# Shaping a minibinder for a DUF1508 protein

The target, from a DUF1508 domain-containing protein of Gammaproteobacteria: MFEIYKDRSGKSRFRLRARNGEIICASQGYVSRSGCMKGIKSLAKNSASKDSFDAKQNRAGKWSFNVRAANNKVIATSQSYADKASMNRGIKSIMTNAPKLKIK

The starting minibinder, 82 residues long: EDREVELTFGDFDRMVNLAIDRLAERNGMSDEERRAARALHDAADDADADRRAFRRLSPRQRRLFDELERLYEEAYEEIAAQ

Folding the sequences together gives this model.
């Protein structure tokens, strides 16, 4: 389920939350709520293709991914995962749930 | 309180179109200005593009952006009440 919220600087962000309460991914700050809503639509559209997901391993050995729009801009970034398998389950969860377009 | 809303992709399109039409009615916008308002809205595909576009607005464009935001919120609330 998507949540829209204000960050500490007053910008609008969205996050996708799993049923267990974990945040799967979150956006950067948008100037407006309407821009943030557009970002949700973009995530839902692009999550249909595994090619939109860009996986990385950081210096600490933890895994994360970005979800990219067709113009290669980052729509959302995942939490850090301890291993690649957990990250891949997060990707699959987005592919299943983001198209539902459920928003709080 | 938070409410759960399920939207379609068509709902998103309807929201932006309704908001732009209402903005144009209220402000006497030219066809070029209508296209610019749509393009500015569409440029928010990612947060970085959104912030860049906002920084470049003229005083008139900023007033129109603020009004468009309010009209978009009204359209969202109308669809959410279904």
């Amino acid at each position: 389920m998507f949540e829209i919220y204000k960050d500490r600087s007053g910008k609008s962000r969205f996050r996708l939350r799993a049923r267990n309460g974990e945040i799967i991914c979150a956006s950067q700050g948008y100037v407006s709520r309407s821009g943030c809503m557009k970002g949700i639509k973009s995530l839902a559209k692009n999550s249909a293709s595994k090619d939109s997901f860009d996986a990385k391993q950081n210096r600490a050995g933890k895994w994360s991914f970005n979800v990219r729009a067709a113009n290669n801009k980052v729509i959302a970034t995942s939490q850090s995962y301890a291993d690649k398998a957990s990250m891949n389950r997060g990707i699959k969860s987005i592919m299943t749930n983001a198209p539902k377009l459920k928003i709080k | 309180e938070d409410r759960e809303v399920e939207l379609t992709f068509g709902d998103f399109d309807r929201m932006v179109n309704l908001a732009i039409d209402r903005l144009a009615e209220r402000n006497g916008m030219s066809d070029e200005e209508r296209r610019a308002a749509r393009a500015l809205h569409d440029a928010a595909d990612d947060a970085d593009a959104d912030r860049r576009a906002f920084r470049r607005l003229s005083p008139r464009q900023r007033r129109l952006f603020d009004e468009l935001e309010r009209l978009y919120e009204e359209a969202y609330e109308e669809i959410a009440a279904q």

The site centres on a target helix bearing Met37 and the positively charged Arg33, Lys38 and Lys41. Binder helices 1, 2 and 4 meet this helix, while helix 3 rests against the target loop holding Tyr30 and Val31. The binder's opening loop forms backbone hydrogen bonds with target Leu101 and Ile103.

Every structure and change in binding here comes from computation, not from measurement. Each variant mutates the current lead, the best binder so far, and is compared with it.

## Leucine in place of Phe54

Q: What does leucine in place of Phe54 do in helix 3?

A: Predicted affinity is about the same, and the starting design remains the current lead. The phenylalanine ring lies against target Val31. The variant cannot be placed reliably on the target, so leucine's contacts are unknown.

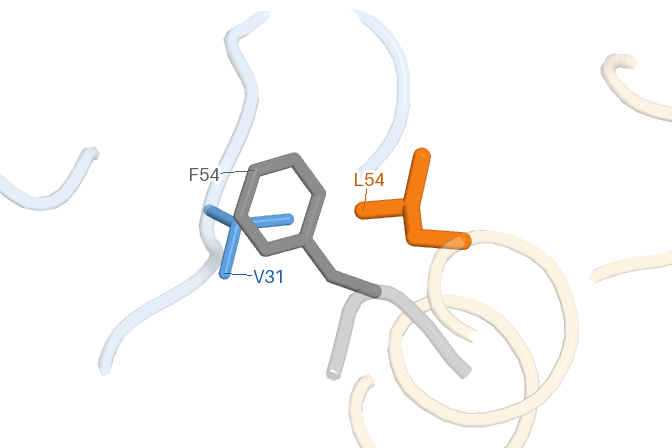
Leucine in place of Phe54 near target Val31, with the old side chain gray, the new one orange and target residues blue. The close-ups each come from a single predicted structure, whose polar contacts are dashed; the text follows the consensus of the predictions, so the two can differ.

## Methionine in place of Ala44

Q: How does methionine in place of Ala44, in binder helix 2, fare?

A: Predicted affinity increases greatly, and this variant becomes the current lead. Alanine only grazes target Tyr30, Gly35, Lys38 and Gly39; methionine's contacts with target Ser32, Gly35 and Lys38 are also light. Elsewhere, binder Leu7 settles against target Ile103. A long, flexible side chain may fill space better, though these contacts hardly explain so large a gain.

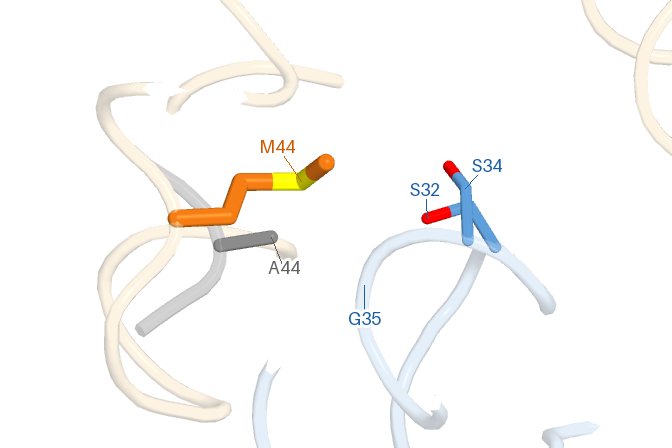
Methionine in place of binder Ala44, with target Ser32, Ser34 and Gly35.

## Isoleucine in place of Val5, leucine in place of Phe12

Q: What follows from isoleucine in place of Val5, in the opening loop, with leucine in place of Phe12, in helix 1?

A: The variant is a far poorer predicted binder and is dropped. Binder position 5 keeps its backbone bond to target Ile103. Phenylalanine spans target Met37, Lys41 and Leu101, whereas leucine keeps only the lysine, and binder Leu7 loses target Ile103. Lost hydrophobic coverage is a plausible cause, but neither mutation is tested alone.

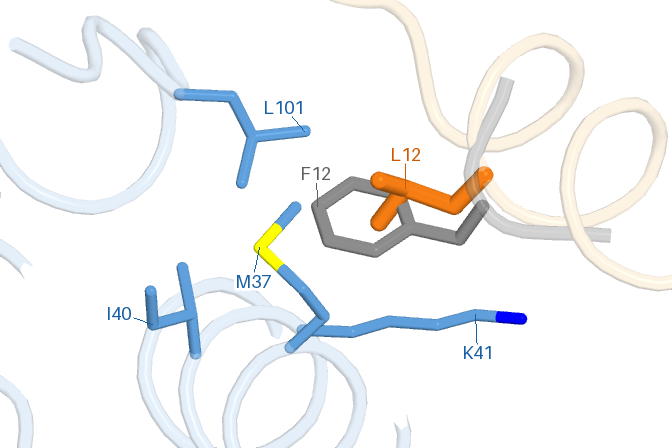
Leucine in place of Phe12, with target Met37, Ile40, Lys41 and Leu101.

## Tyrosine in place of Asp46, glycine in place of Asp50

Q: What about tyrosine in place of Asp46, in a loop, with glycine in place of Asp50, in helix 3?

A: Predicted affinity decreases sharply, so the current lead stands. Binder Asp46 rests against target Lys73, while tyrosine merely brushes target Tyr30. Glycine gives up the aspartate's packing against target Tyr30 and Val31 and its hydrogen bonds to target Val31 and Ser32.

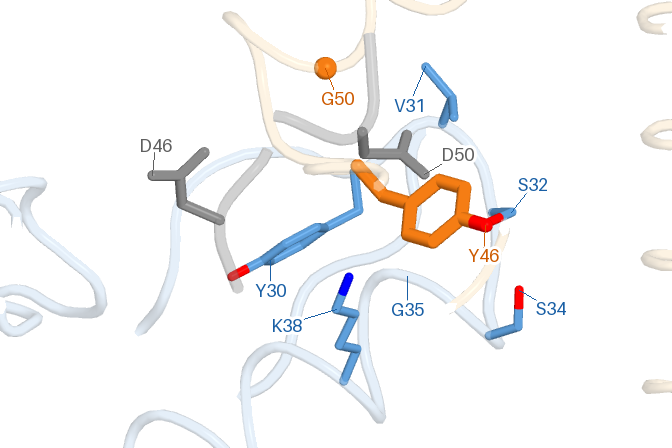
Tyrosine in place of Asp46 and glycine in place of Asp50, with the old binder overlaid on the new pose near target Tyr30, Val31 and Ser32.

## Glycine in place of Asp50

Q: And glycine in place of Asp50 by itself?

A: Predicted affinity is essentially unchanged, and the variant is set aside. Only a faint contact with target Val31 remains at this position, so the aspartate's hydrogen bonds appear dispensable. The previous loss therefore points to binder Tyr46, alone or in combination with the glycine.

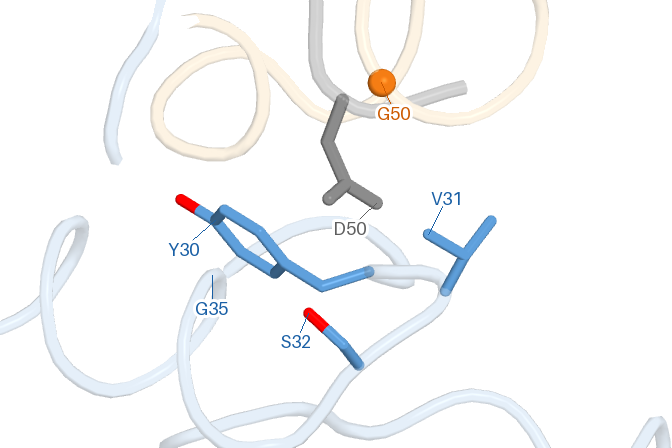
Glycine in place of Asp50, with target Tyr30, Val31, Ser32 and Gly35.

## Serine in place of Val16, glycine in place of Asp50

Q: What happens when serine in place of Val16, in helix 1, accompanies glycine in place of Asp50?

A: Predicted affinity is much higher, and both mutations enter the current lead. Valine has no lasting target contact, while serine just reaches target Lys38. That lysine also gains a hydrogen bond from binder His41 and packing from binder Asp45. Since the glycine alone changes little, serine seems responsible, perhaps because a small polar group accommodates the lysine's charged tip.

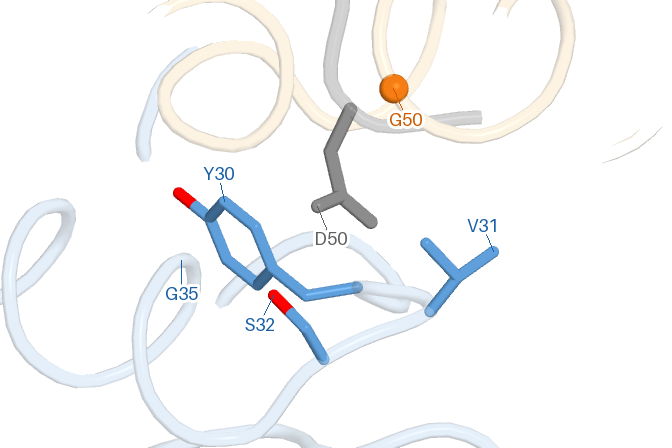
Glycine in place of Asp50 in this variant, with target Tyr30, Val31, Ser32 and Gly35.

## Glutamine in place of Glu6, tryptophan in place of Glu73

Q: How do glutamine in place of Glu6, in the opening loop, and tryptophan in place of Glu73, in helix 4, perform together?

A: Predicted affinity holds about level, and neither is kept. Glutamine lies against target Lys102 as glutamate does. Tryptophan forfeits a salt bridge to target Arg33 but covers target Ile4, Arg33 and Met37, so added packing may offset the lost charge pair.

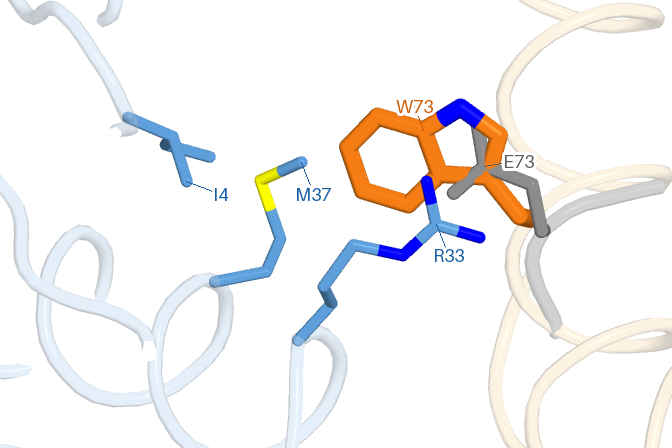
Tryptophan in place of Glu73, with target Ile4, Arg33 and Met37.

## Leucine in place of Met44, glycine in place of Ala47

Q: What comes of leucine in place of Met44 together with glycine in place of Ala47, in helix 3?

A: This is a poorer predicted binder, and the current lead stays. Methionine's packing against target Val31 and Ser32 fades to a light touch, as does alanine's against target Tyr30. Glycine may also loosen the helix, and either mutation could be responsible.

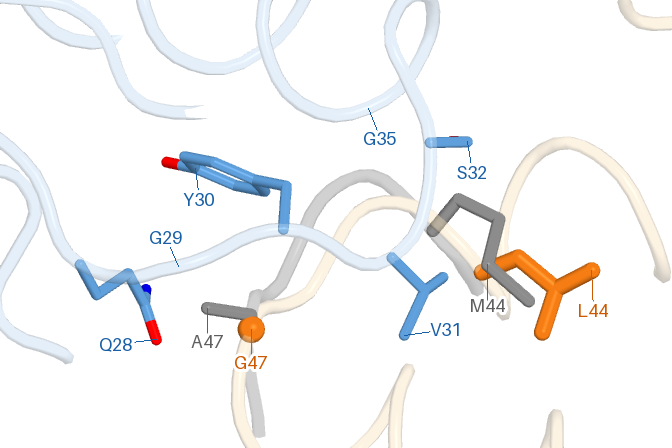
Leucine in place of Met44 and glycine in place of Ala47, with target Gly29, Tyr30, Val31 and Ser32.

## Leucine in place of Asp45

Q: Does leucine in place of Asp45, in helix 2, matter?

A: Predicted affinity scarcely moves, so aspartate stays. Leucine still leans on target Lys38 but cannot form the salt bridge. Binder Ser16 gains a hydrogen bond to that lysine, possibly compensating.

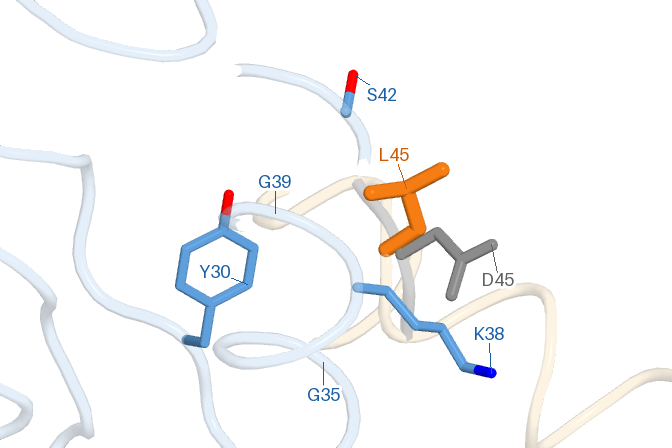
Leucine in place of Asp45, with target Tyr30, Gly35 and Lys38.

## Threonine in place of Glu6

Q: What is the effect of threonine in place of Glu6?

A: The variant is a comparable predicted binder and is not adopted. Glutamate rests on target Lys102, while threonine only skims target Lys100, Leu101 and Lys102. This side chain apparently contributes little.

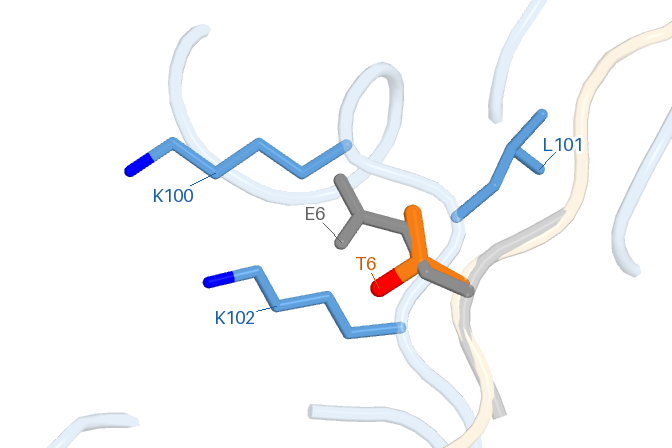
Threonine in place of Glu6, with target Lys100, Leu101 and Lys102.

## Tryptophan in place of Asp45

Q: How does tryptophan in place of Asp45 compare?

A: Predicted affinity is much the same, leaving the current lead intact. Tryptophan loses the salt bridge but lies against target Lys38, Ala69 and Asn71 and adds a backbone hydrogen bond to target Tyr30. Binder Met44 meanwhile loses its packing against target Val31, so gains and losses may cancel.

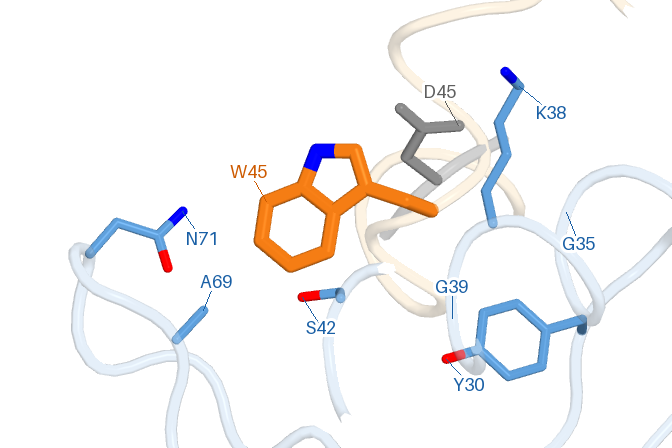
Tryptophan in place of Asp45, with target Tyr30, Lys38, Ala69 and Asn71.

## Asparagine in place of Met44

Q: What does asparagine in place of Met44 do?

A: Predicted affinity decreases, and methionine is retained. Packing against target Val31 and Ser32 gives way to glancing contacts, and binder Phe54 and Phe65 also lose their hold on that loop. A shorter, polar side chain probably fits this surface less well.

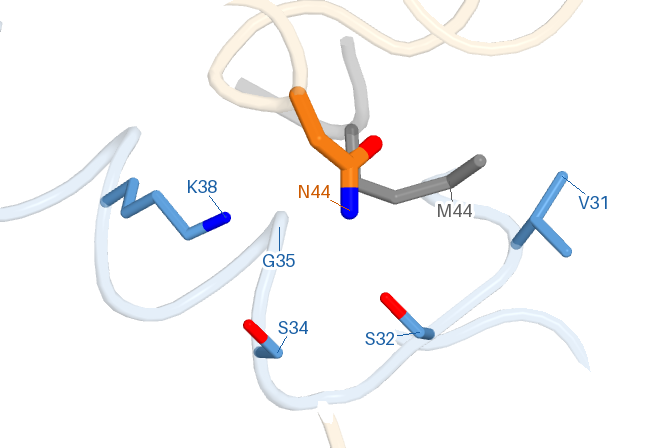
Asparagine in place of Met44, with target Val31, Ser32, Ser34, Gly35 and Lys38.

## Glutamate in place of Phe9

Q: What happens with glutamate in place of Phe9, in helix 1?

A: Predicted affinity is roughly equal, and phenylalanine stays. The ring sits against target Lys41, Ala44, Lys45 and Leu101, whereas glutamate makes only slight contact. Attraction to the nearby lysines might repay the lost packing, although no salt bridge appears.

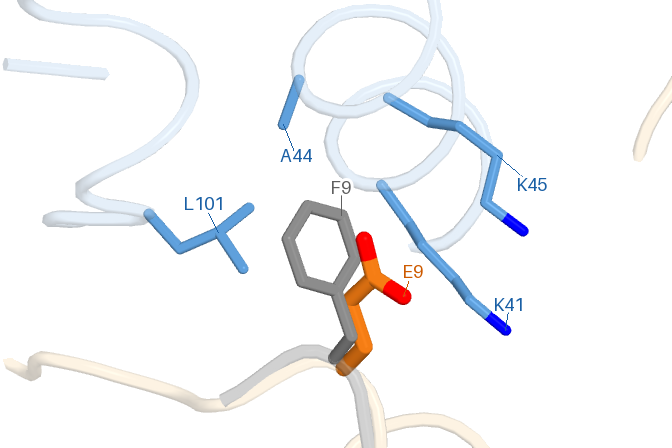
Glutamate in place of Phe9, with target Lys41, Ala44, Lys45 and Leu101.

## Proline in place of Glu69

Q: How does the binder respond to proline in place of Glu69, in helix 4?

A: Predicted affinity is far lower, and the mutation is discarded. Glutamate hydrogen-bonds to the backbone of target Arg33 and Ser34 and to that serine's side chain, capping the start of the target helix. Proline cannot make these bonds and may also distort its own helix.

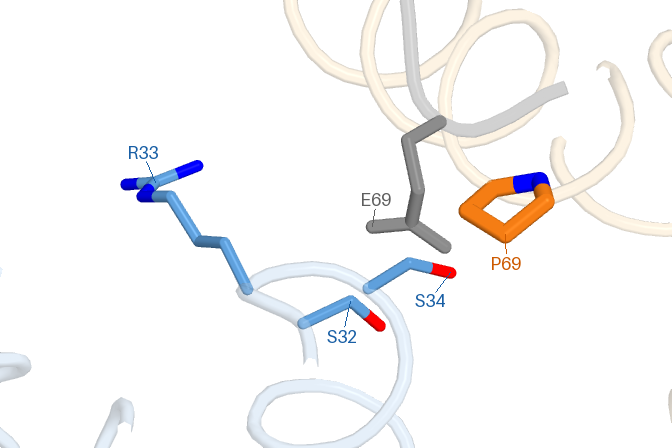
Proline in place of Glu69, with target Ser32, Arg33 and Ser34.

## Arginine in place of Tyr76

Q: What about arginine in place of Tyr76, farther along helix 4?

A: It makes a poorer predicted binder, so tyrosine remains. Both side chains lie against target Met37, but arginine brings a positive charge close to target Arg33. Repulsion is the likely cost.

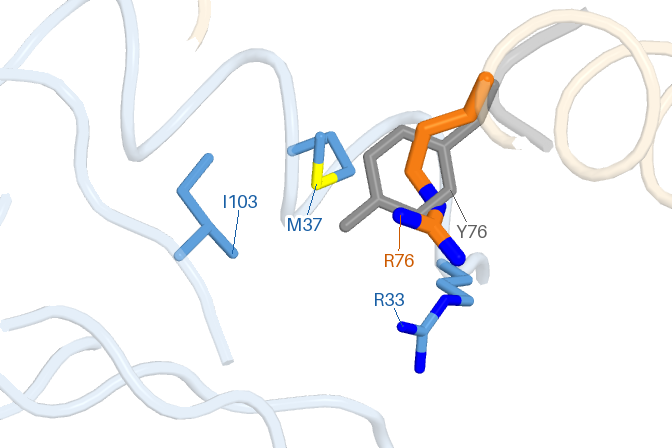
Arginine in place of Tyr76, with target Arg33, Met37 and Ile103.

## Glycine in place of Asp45

Q: How does glycine in place of Asp45 fare?

A: Predicted affinity increases, making this variant the current lead. Glycine surrenders the salt bridge and only brushes target Tyr30, Gly35 and Lys38. The lysine instead bonds with binder Ser16 and Asp42. Those bonds also appear with tryptophan, but glycine, unlike tryptophan or leucine, preserves the packing of binder Met44 against target Val31. That combination may explain its advantage.

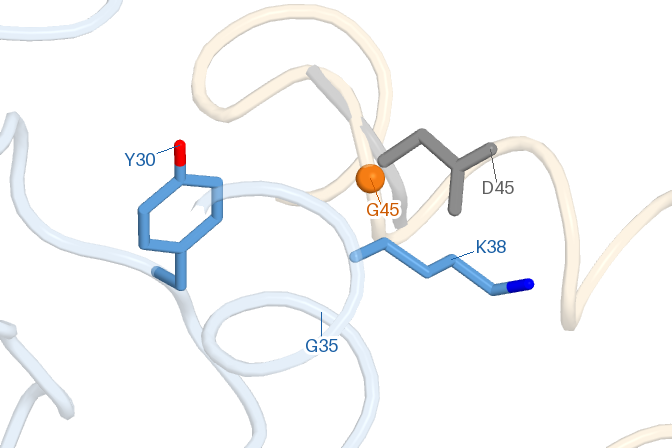
Glycine in place of Asp45, with target Tyr30, Gly35 and Lys38.

## What this target wants

The best design overall: EDREVELTFGDFDRMSNLAIDRLAERNGMSDEERRAARALHDAMGDADAGRRAFRRLSPRQRRLFDELERLYEEAYEEIAAQ

It carries Ser16, Met44, Gly45 and Gly50. Its predicted affinity is far higher than that of the start, and its interface is modelled with confidence.

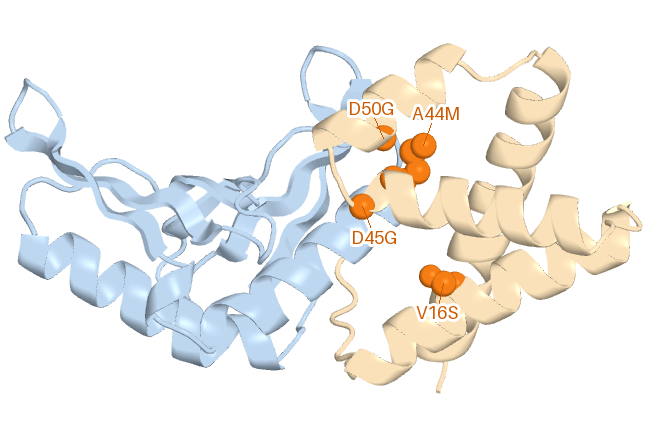
The whole final complex, with the target pale blue, the binder pale orange and side chains that differ from the start as orange spheres.

The predictions favor methionine at binder position 44, beside target Val31, over alanine or asparagine. Around target Lys38 they favor small binder residues, Ser16 and Gly45, with binder His41 and Asp42 as polar partners. They also favor binder Glu69 capping the target helix, binder Tyr76 against target Met37 and, less certainly, an aromatic ring at binder position 12.

Binder positions 6, 9, 50 and 73 tolerate the mutations tried. The changes to avoid in the binder are proline at 69, positive charge at 76 near target Arg33 and, probably, tyrosine at 46.